# A nanobody against a bacterial monooxygenase

The target is an antibiotic biosynthesis monooxygenase from Gammaproteobacteria.

Target sequence: MSAPDTPLVFYVKLQVKPERVQDWLDALHTLVDRMADEPAFVSCDLHRDAQDPTLFTLYERWNEASVEDFLAHQSTDYRAAYDALLPELLQRPREPQVLELLQSWR

Starting nanobody, numbered sequentially rather than by an antibody scheme: QVQLQESGGGLVQAGGSLRLSCAASGSIFSINNFGWYRQAPGKEREFVATITSSGSTYYADSVKGRFTISRDNAKNTVYLQMNSLKPEDTAVYYCAVAVYRPDIPGAIDYYWGQGTQVTVSS

A model of the two together, with the target as the first chain:
Amino acid sequence: MSAPDTPLVFYVKLQVKPERVQDWLDALHTLVDRMADEPAFVSCDLHRDAQDPTLFTLYERWNEASVEDFLAHQSTDYRAAYDALLPELLQRPREPQVLELLQSWR
Amino acid sequence: QVQLQESGGGLVQAGGSLRLSCAASGSIFSINNFGWYRQAPGKEREFVATITSSGSTYYADSVKGRFTISRDNAKNTVYLQMNSLKPEDTAVYYCAVAVYRPDIPGAIDYYWGQGTQVTVSS
Repeated sequence: MSAPDTPLVFYVKLQVKPERVQDWLDALHTLVDRMADEPAFVSCDLHRDAQDPTLFTLYERWNEASVEDFLAHQSTDYRAAYDALLPELLQRPREPQVLELLQSWR
Repeated sequence: QVQLQESGGGLVQAGGSLRLSCAASGSIFSINNFGWYRQAPGKEREFVATITSSGSTYYADSVKGRFTISRDNAKNTVYLQMNSLKPEDTAVYYCAVAVYRPDIPGAIDYYWGQGTQVTVSS
């Protein structure tokens, strides 16, 4: 597979119901364990907001040539199962963004 | 927009059965996942069952073995067969469909029906 020079990058904000945080973390871990086995998966960083313990972000990197190619591979049963739980676990719909890497410093 | 209409609710004695139906209408561009959710008095809405466009099914632990979700893609209709009903199953049952936005990966619009009452008496 010829990987692109820059991976696709997604930033996802999730506002979780206070009483459901552990349930969401468990569901997320199950999802990401399956996603990590996919050929295009590069990384997924989970962070919690330092001030709001119910606000979480995912920073995802994928080796896909385009958003269209990425979307073609999103029809998996484990994504559907996770997505079905979100209305019960989240205060509002998740907020995804597609990002473009401009520069990295180390 | 997607419109959902549930039917089949009612009063039933414990141990009995009901079959709920949910018909979807309107513009649906992509294959969508259907779900059933319920809300009991004084409780938050909770997940019951989902069925994917390919027919894979997932259930809440509290209903596994008693409830069966199925779909008829030609009619855009989803069903929930509820057997061995318990008073704890009393709730308003909502049908929902998740529509994935084609332009923003991970963005989902959820469309909800108005609900159908299921009451299970002892």

All structures and binding effects described here are computed predictions, not measurements.

## CDR3 at target D83 and the hydrophobic patch

The I108P form of the binder is predicted to grip the target far less tightly than the starting design. I108, in the binder's CDR3 loop, rests against D83 in a target helix, whereas the proline variant has no reliable bound arrangement. Proline removes a backbone NH and restricts the chain, so it may distort the loop.

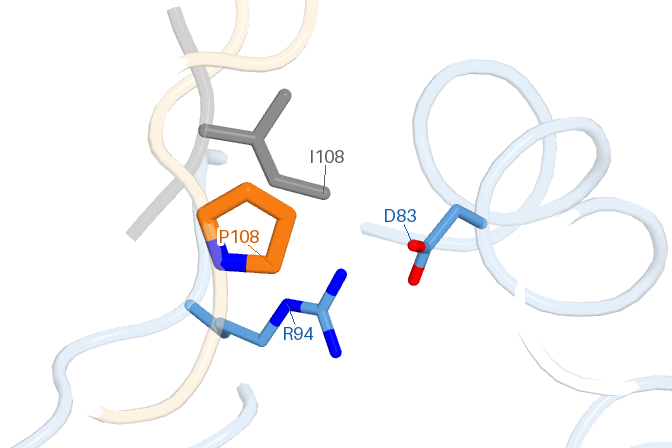
I108P near target D83 and R94, with the old side chain gray, the new one orange and target residues blue. Each close-up shows one of several predicted models, with close polar atoms joined by dashes; the text counts only contacts that most of the models share.

Relative to the running best, still the starting design, I108Y greatly weakens the predicted association. Again the binder cannot be placed with confidence. Tyrosine leaves the backbone free, which suggests that side-chain shape also matters beside target D83, where a long aromatic group may not fit.

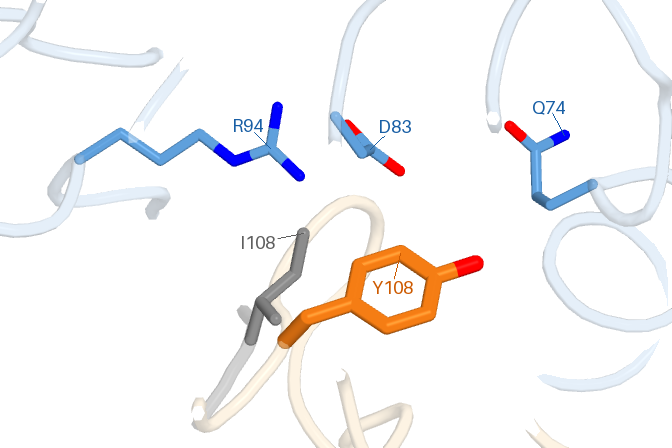
I108Y with target Q74, D83 and R94.

For P105F with Y110F, both in CDR3, the model expects binding to fall sharply. Binder P105 sits against a hydrophobic patch of target F10, V67, F70, L71 and V98, while binder Y110 hydrogen-bonds to the backbone of target D83 and lies against P87. The variant yields no dependable complex. Phenylalanine could crowd the patch at 105 and lacks the hydroxyl at 110, but the two effects cannot be separated.

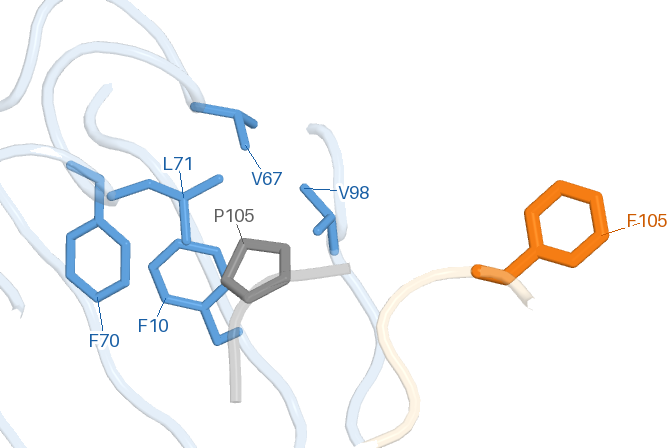
P105F, laid onto the earlier design's pose, with target F10, V67, F70, L71 and V98.

Predicted binding by the Y100R variant surpasses that of the running best. The CDR3 tyrosine touches and hydrogen-bonds to target D83. Arginine instead bonds to target S75, and binder P105 loses its contact with target F70. A flexible, positive side chain plausibly suits the surroundings of the acidic D83, although this structure shows no salt bridge between them. Y100R is carried forward.

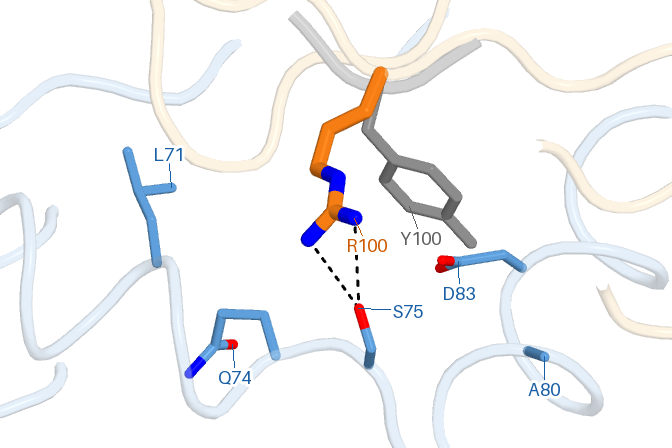
Y100R with target L71, Q74, S75, A80 and D83.

With V99T and Y110W, the binder is expected to hold the target less tightly. Neither valine nor threonine at CDR3 position 99 makes a lasting target contact. Tryptophan at 110 still lies against target P87 but gives up the hydrogen bond to the D83 backbone. That loss is a likely cause, though V99T could also affect the loop.

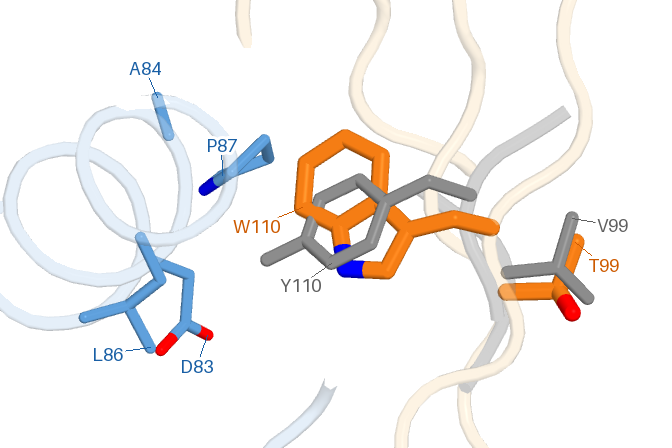
Y110W and V99T with target D83, A84, L86 and P87.

Against the running best, P105D with A107R severely weakens the modelled association. Binder P105 covers target V67, L71 and V98, and binder A107 meets target P96. After the mutations, no trustworthy placement emerges. Both put a charge against nonpolar surface, where shedding water would probably cost more than any new contact repays.

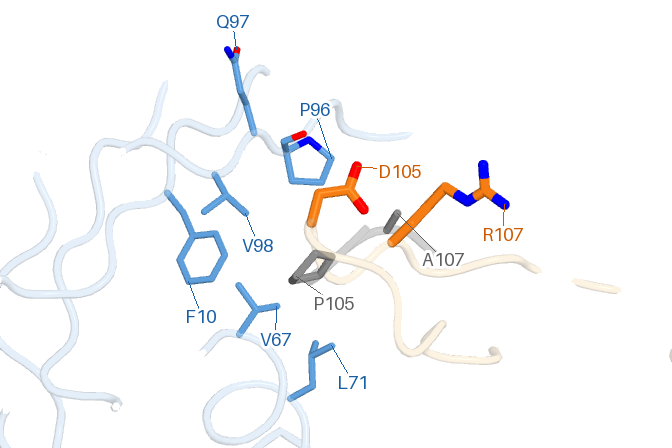
P105D and A107R with target F10, V67, L71, P96, Q97 and V98.

## CDR1 and CDR2 beside target D77 and A80

For N33D, in CDR1, binding is expected to fall. Asparagine and aspartate both only graze target A80. Elsewhere, binder S56 stops resting against target D77, and binder P105 exchanges target V98 for F70. A negative charge may be unwelcome near this acidic helix, but the direct contacts do not explain the result.

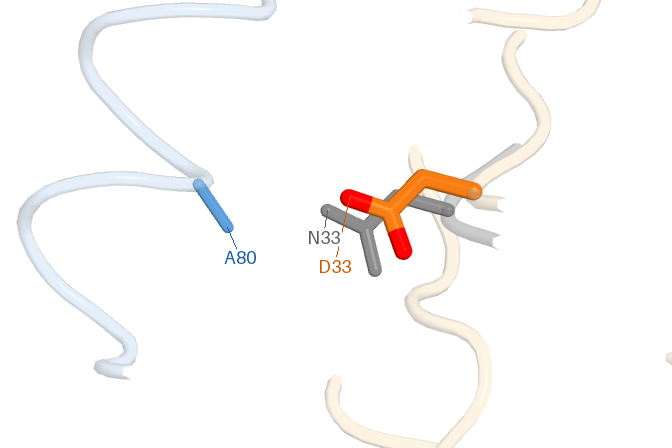
N33D beside target A80.

Computed binding by the T52N variant trails that of the running best. T52, in CDR2, brushes target D77 and A80, and asparagine adds only a faint contact with target T76. Meanwhile, binder S56 loses its hydrogen bond to D77 and binder Y58 no longer lies against that residue. The cost therefore seems to come from unsettling the neighbours.

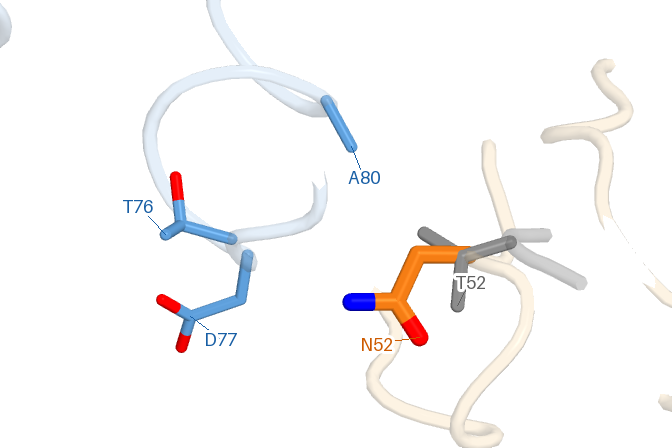
T52N with target T76, D77 and A80.

## Along the CDR3 loop

The I108E form is predicted to bind much less tightly, and no convincing complex is found. Glutamate places a negative charge where isoleucine leans on target D83, so repulsion is plausible. Since proline and tyrosine also fare badly, the broader inference is that this site prefers isoleucine's branched, nonpolar shape.

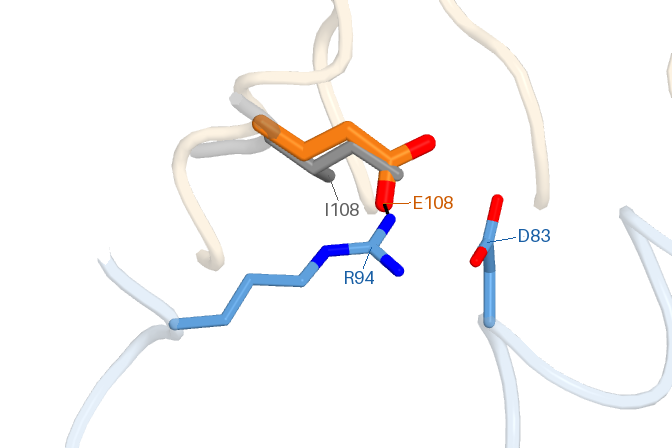
I108E with target D83 and R94.

Relative to the running best, P102R strengthens the predicted association. Neither proline nor arginine at this CDR3 position touches the target consistently, so contacts do not account for the gain. Altered loop flexibility and long-range attraction to an acidic target are both possible. P102R joins Y100R in the running best.

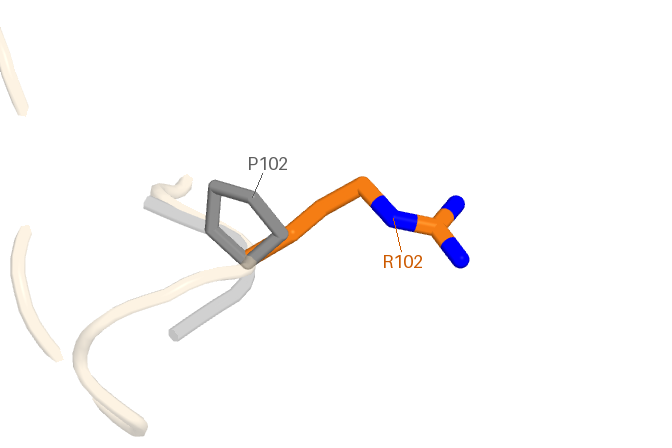
P102R, with no target residue close enough to be drawn.

## The target helix from D77 to P87

For Y58L with R100Q, the model expects binding to drop. In CDR2, Y58 spans target D77 and A81, while leucine reaches only A81. In the current running best, binder R100 forms a salt bridge with target D83 and a hydrogen bond to the Q74 backbone, despite lying near the target's positive R94. Glutamine merely skims target L71. Binder T52 and S54 also lose hydrogen bonds to D77, and S56 loses its packing there. Either mutation could be responsible.

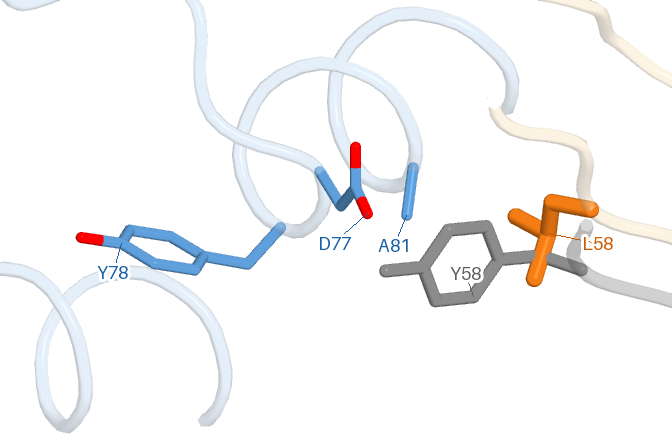
Y58L with target D77, Y78 and A81.

Modelled binding by the Y110S variant falls far behind that of the running best, and its position on the target is uncertain. Serine keeps a hydroxyl but is probably too short to reach the backbone of target D83, and it has no ring to lay against target P87.

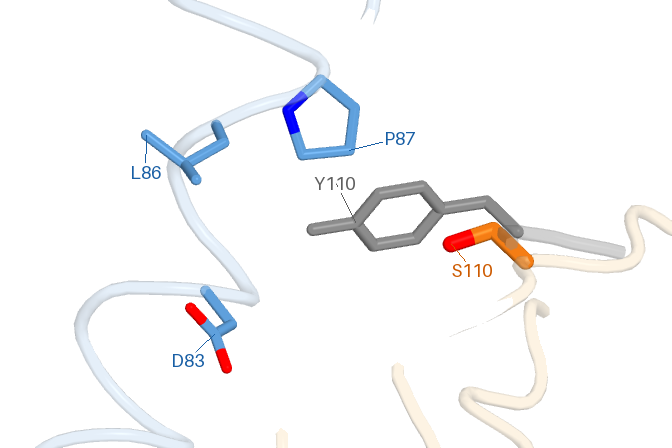
Y110S, laid onto the earlier design's pose, with target D83, L86 and P87.

The form carrying N33D and A98I is predicted to grip the target more tightly. Binder position 33 still only grazes target A80. At the base of CDR3, A98 has no lasting contact, whereas isoleucine reaches target A84. Binder I108 also gains contact with target R94, although the T52 and S54 hydrogen bonds and the S56 packing at target D77 are lost.

Because N33D alone is unfavorable in an earlier background, A98I is the likelier source of the gain, probably by filling space over the small target alanine. It is not tested alone, however. Both mutations are carried forward.

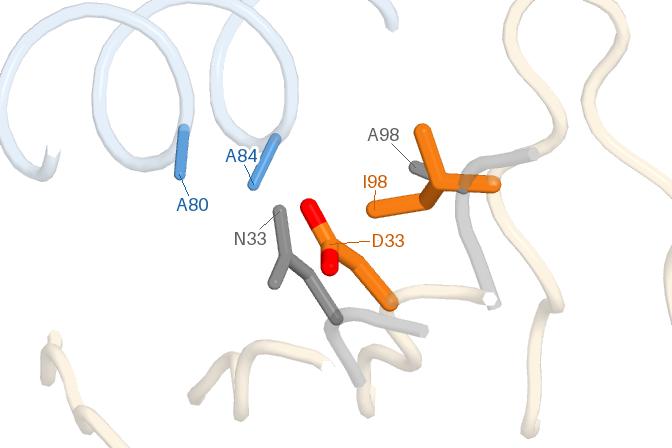
N33D and A98I with target A80 and A84.

Compared with the running best, Y110H greatly weakens the computed association. Histidine keeps a ring against target P87 but lacks the hydrogen bond to the D83 backbone. Binder Y37 loses contact with P87 and binder I108 with target R94, while binder I104 gains one with target P96. A ring alone appears insufficient: tyrosine also holds a donor at a suitable distance from the target backbone.

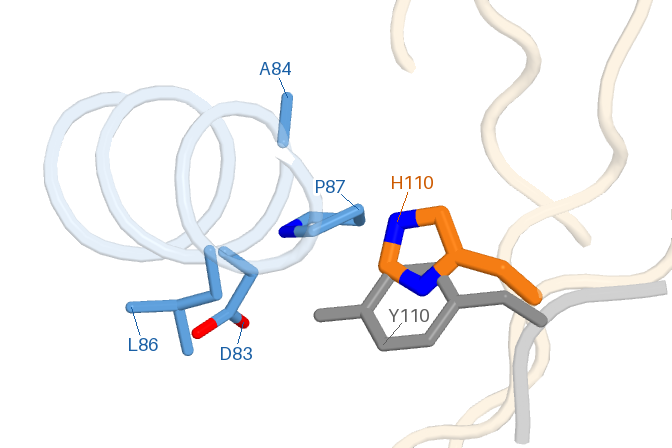
Y110H with target D83, A84, L86 and P87.

For S56L with Y110R, predicted binding falls steeply, leaving no credible bound structure. Leucine cannot reproduce the side-chain hydrogen bond from CDR2 to target D77. Arginine replaces the ring against target P87 with a flexible, charged group. The other variants at 110 make Y110R a suspect, but S56L may contribute.

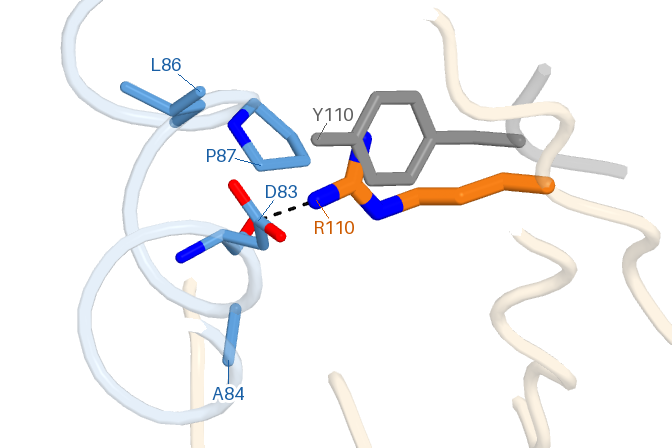
Y110R with target D83, A84, L86 and P87.

## CDR3 near target P96

With R102A and A107I, the binder is expected to grip less tightly. Alanine at 102 faintly touches target L71, where arginine has no steady partner, and isoleucine at 107 meets target P96 just as alanine does. Binder P105 gains contact with target F70, while binder Y37 loses target P87. The added bulk finds no new partner and a positive charge is removed, but the contacts do not settle which matters.

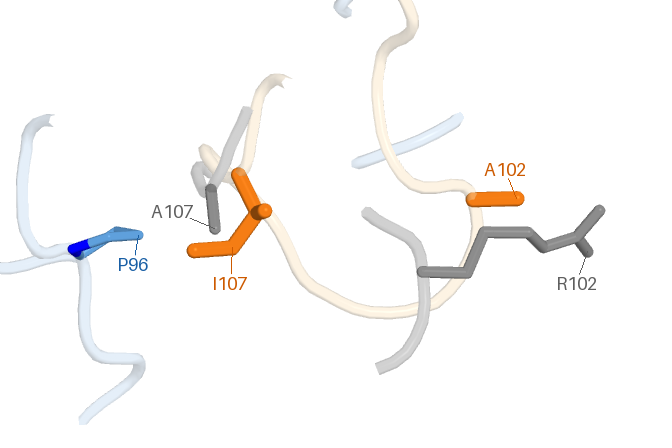
A107I and R102A with target P96.

## The interface as a whole

The overall best design carries N33D, A98I, Y100R and P102R. It is predicted to bind far better than the starting nanobody, and its interface is modelled with confidence.

Final sequence: QVQLQESGGGLVQAGGSLRLSCAASGSIFSINDFGWYRQAPGKEREFVATITSSGSTYYADSVKGRFTISRDNAKNTVYLQMNSLKPEDTAVYYCAVIVRRRDIPGAIDYYWGQGTQVTVSS

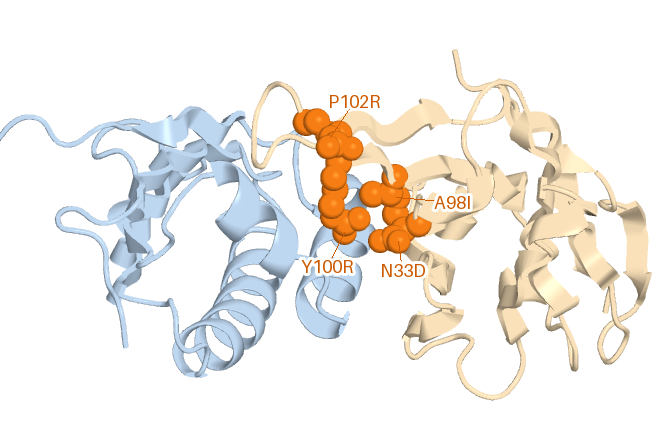
The final complex, with the target pale blue, the binder pale orange and side chains that differ from the start as orange spheres.

The predictions favor a binder that covers the target's helical A81, A84, L85 and P87 with largely nonpolar surface. Framework residues Y37, F47 and W112 share this work with T50 and Y58 of CDR2 and I98 and Y110 of CDR3. Polar contacts surround them: binder S56 and Y58 hydrogen-bond to target D77, binder R100 pairs with target D83, and binder E44 with target K17. Position 110 does best as tyrosine, which supplies both a ring and a bond to the target backbone. Arginine is favored over the starting residue at 100 and at 102, the latter without a steady contact.

Further along CDR3, the predictions favor compact, nonpolar side chains: P105 on the target's hydrophobic patch, A107 on target P96, and I108 against target D83 and R94, with the backbone of binder G106 bonding to R94. They argue against proline, tyrosine or glutamate at 108, replacing Y110, and disturbing CDR2 around target D77. Charge or extra bulk at 105 and 107 also looks unfavorable, though that evidence comes only from paired mutations.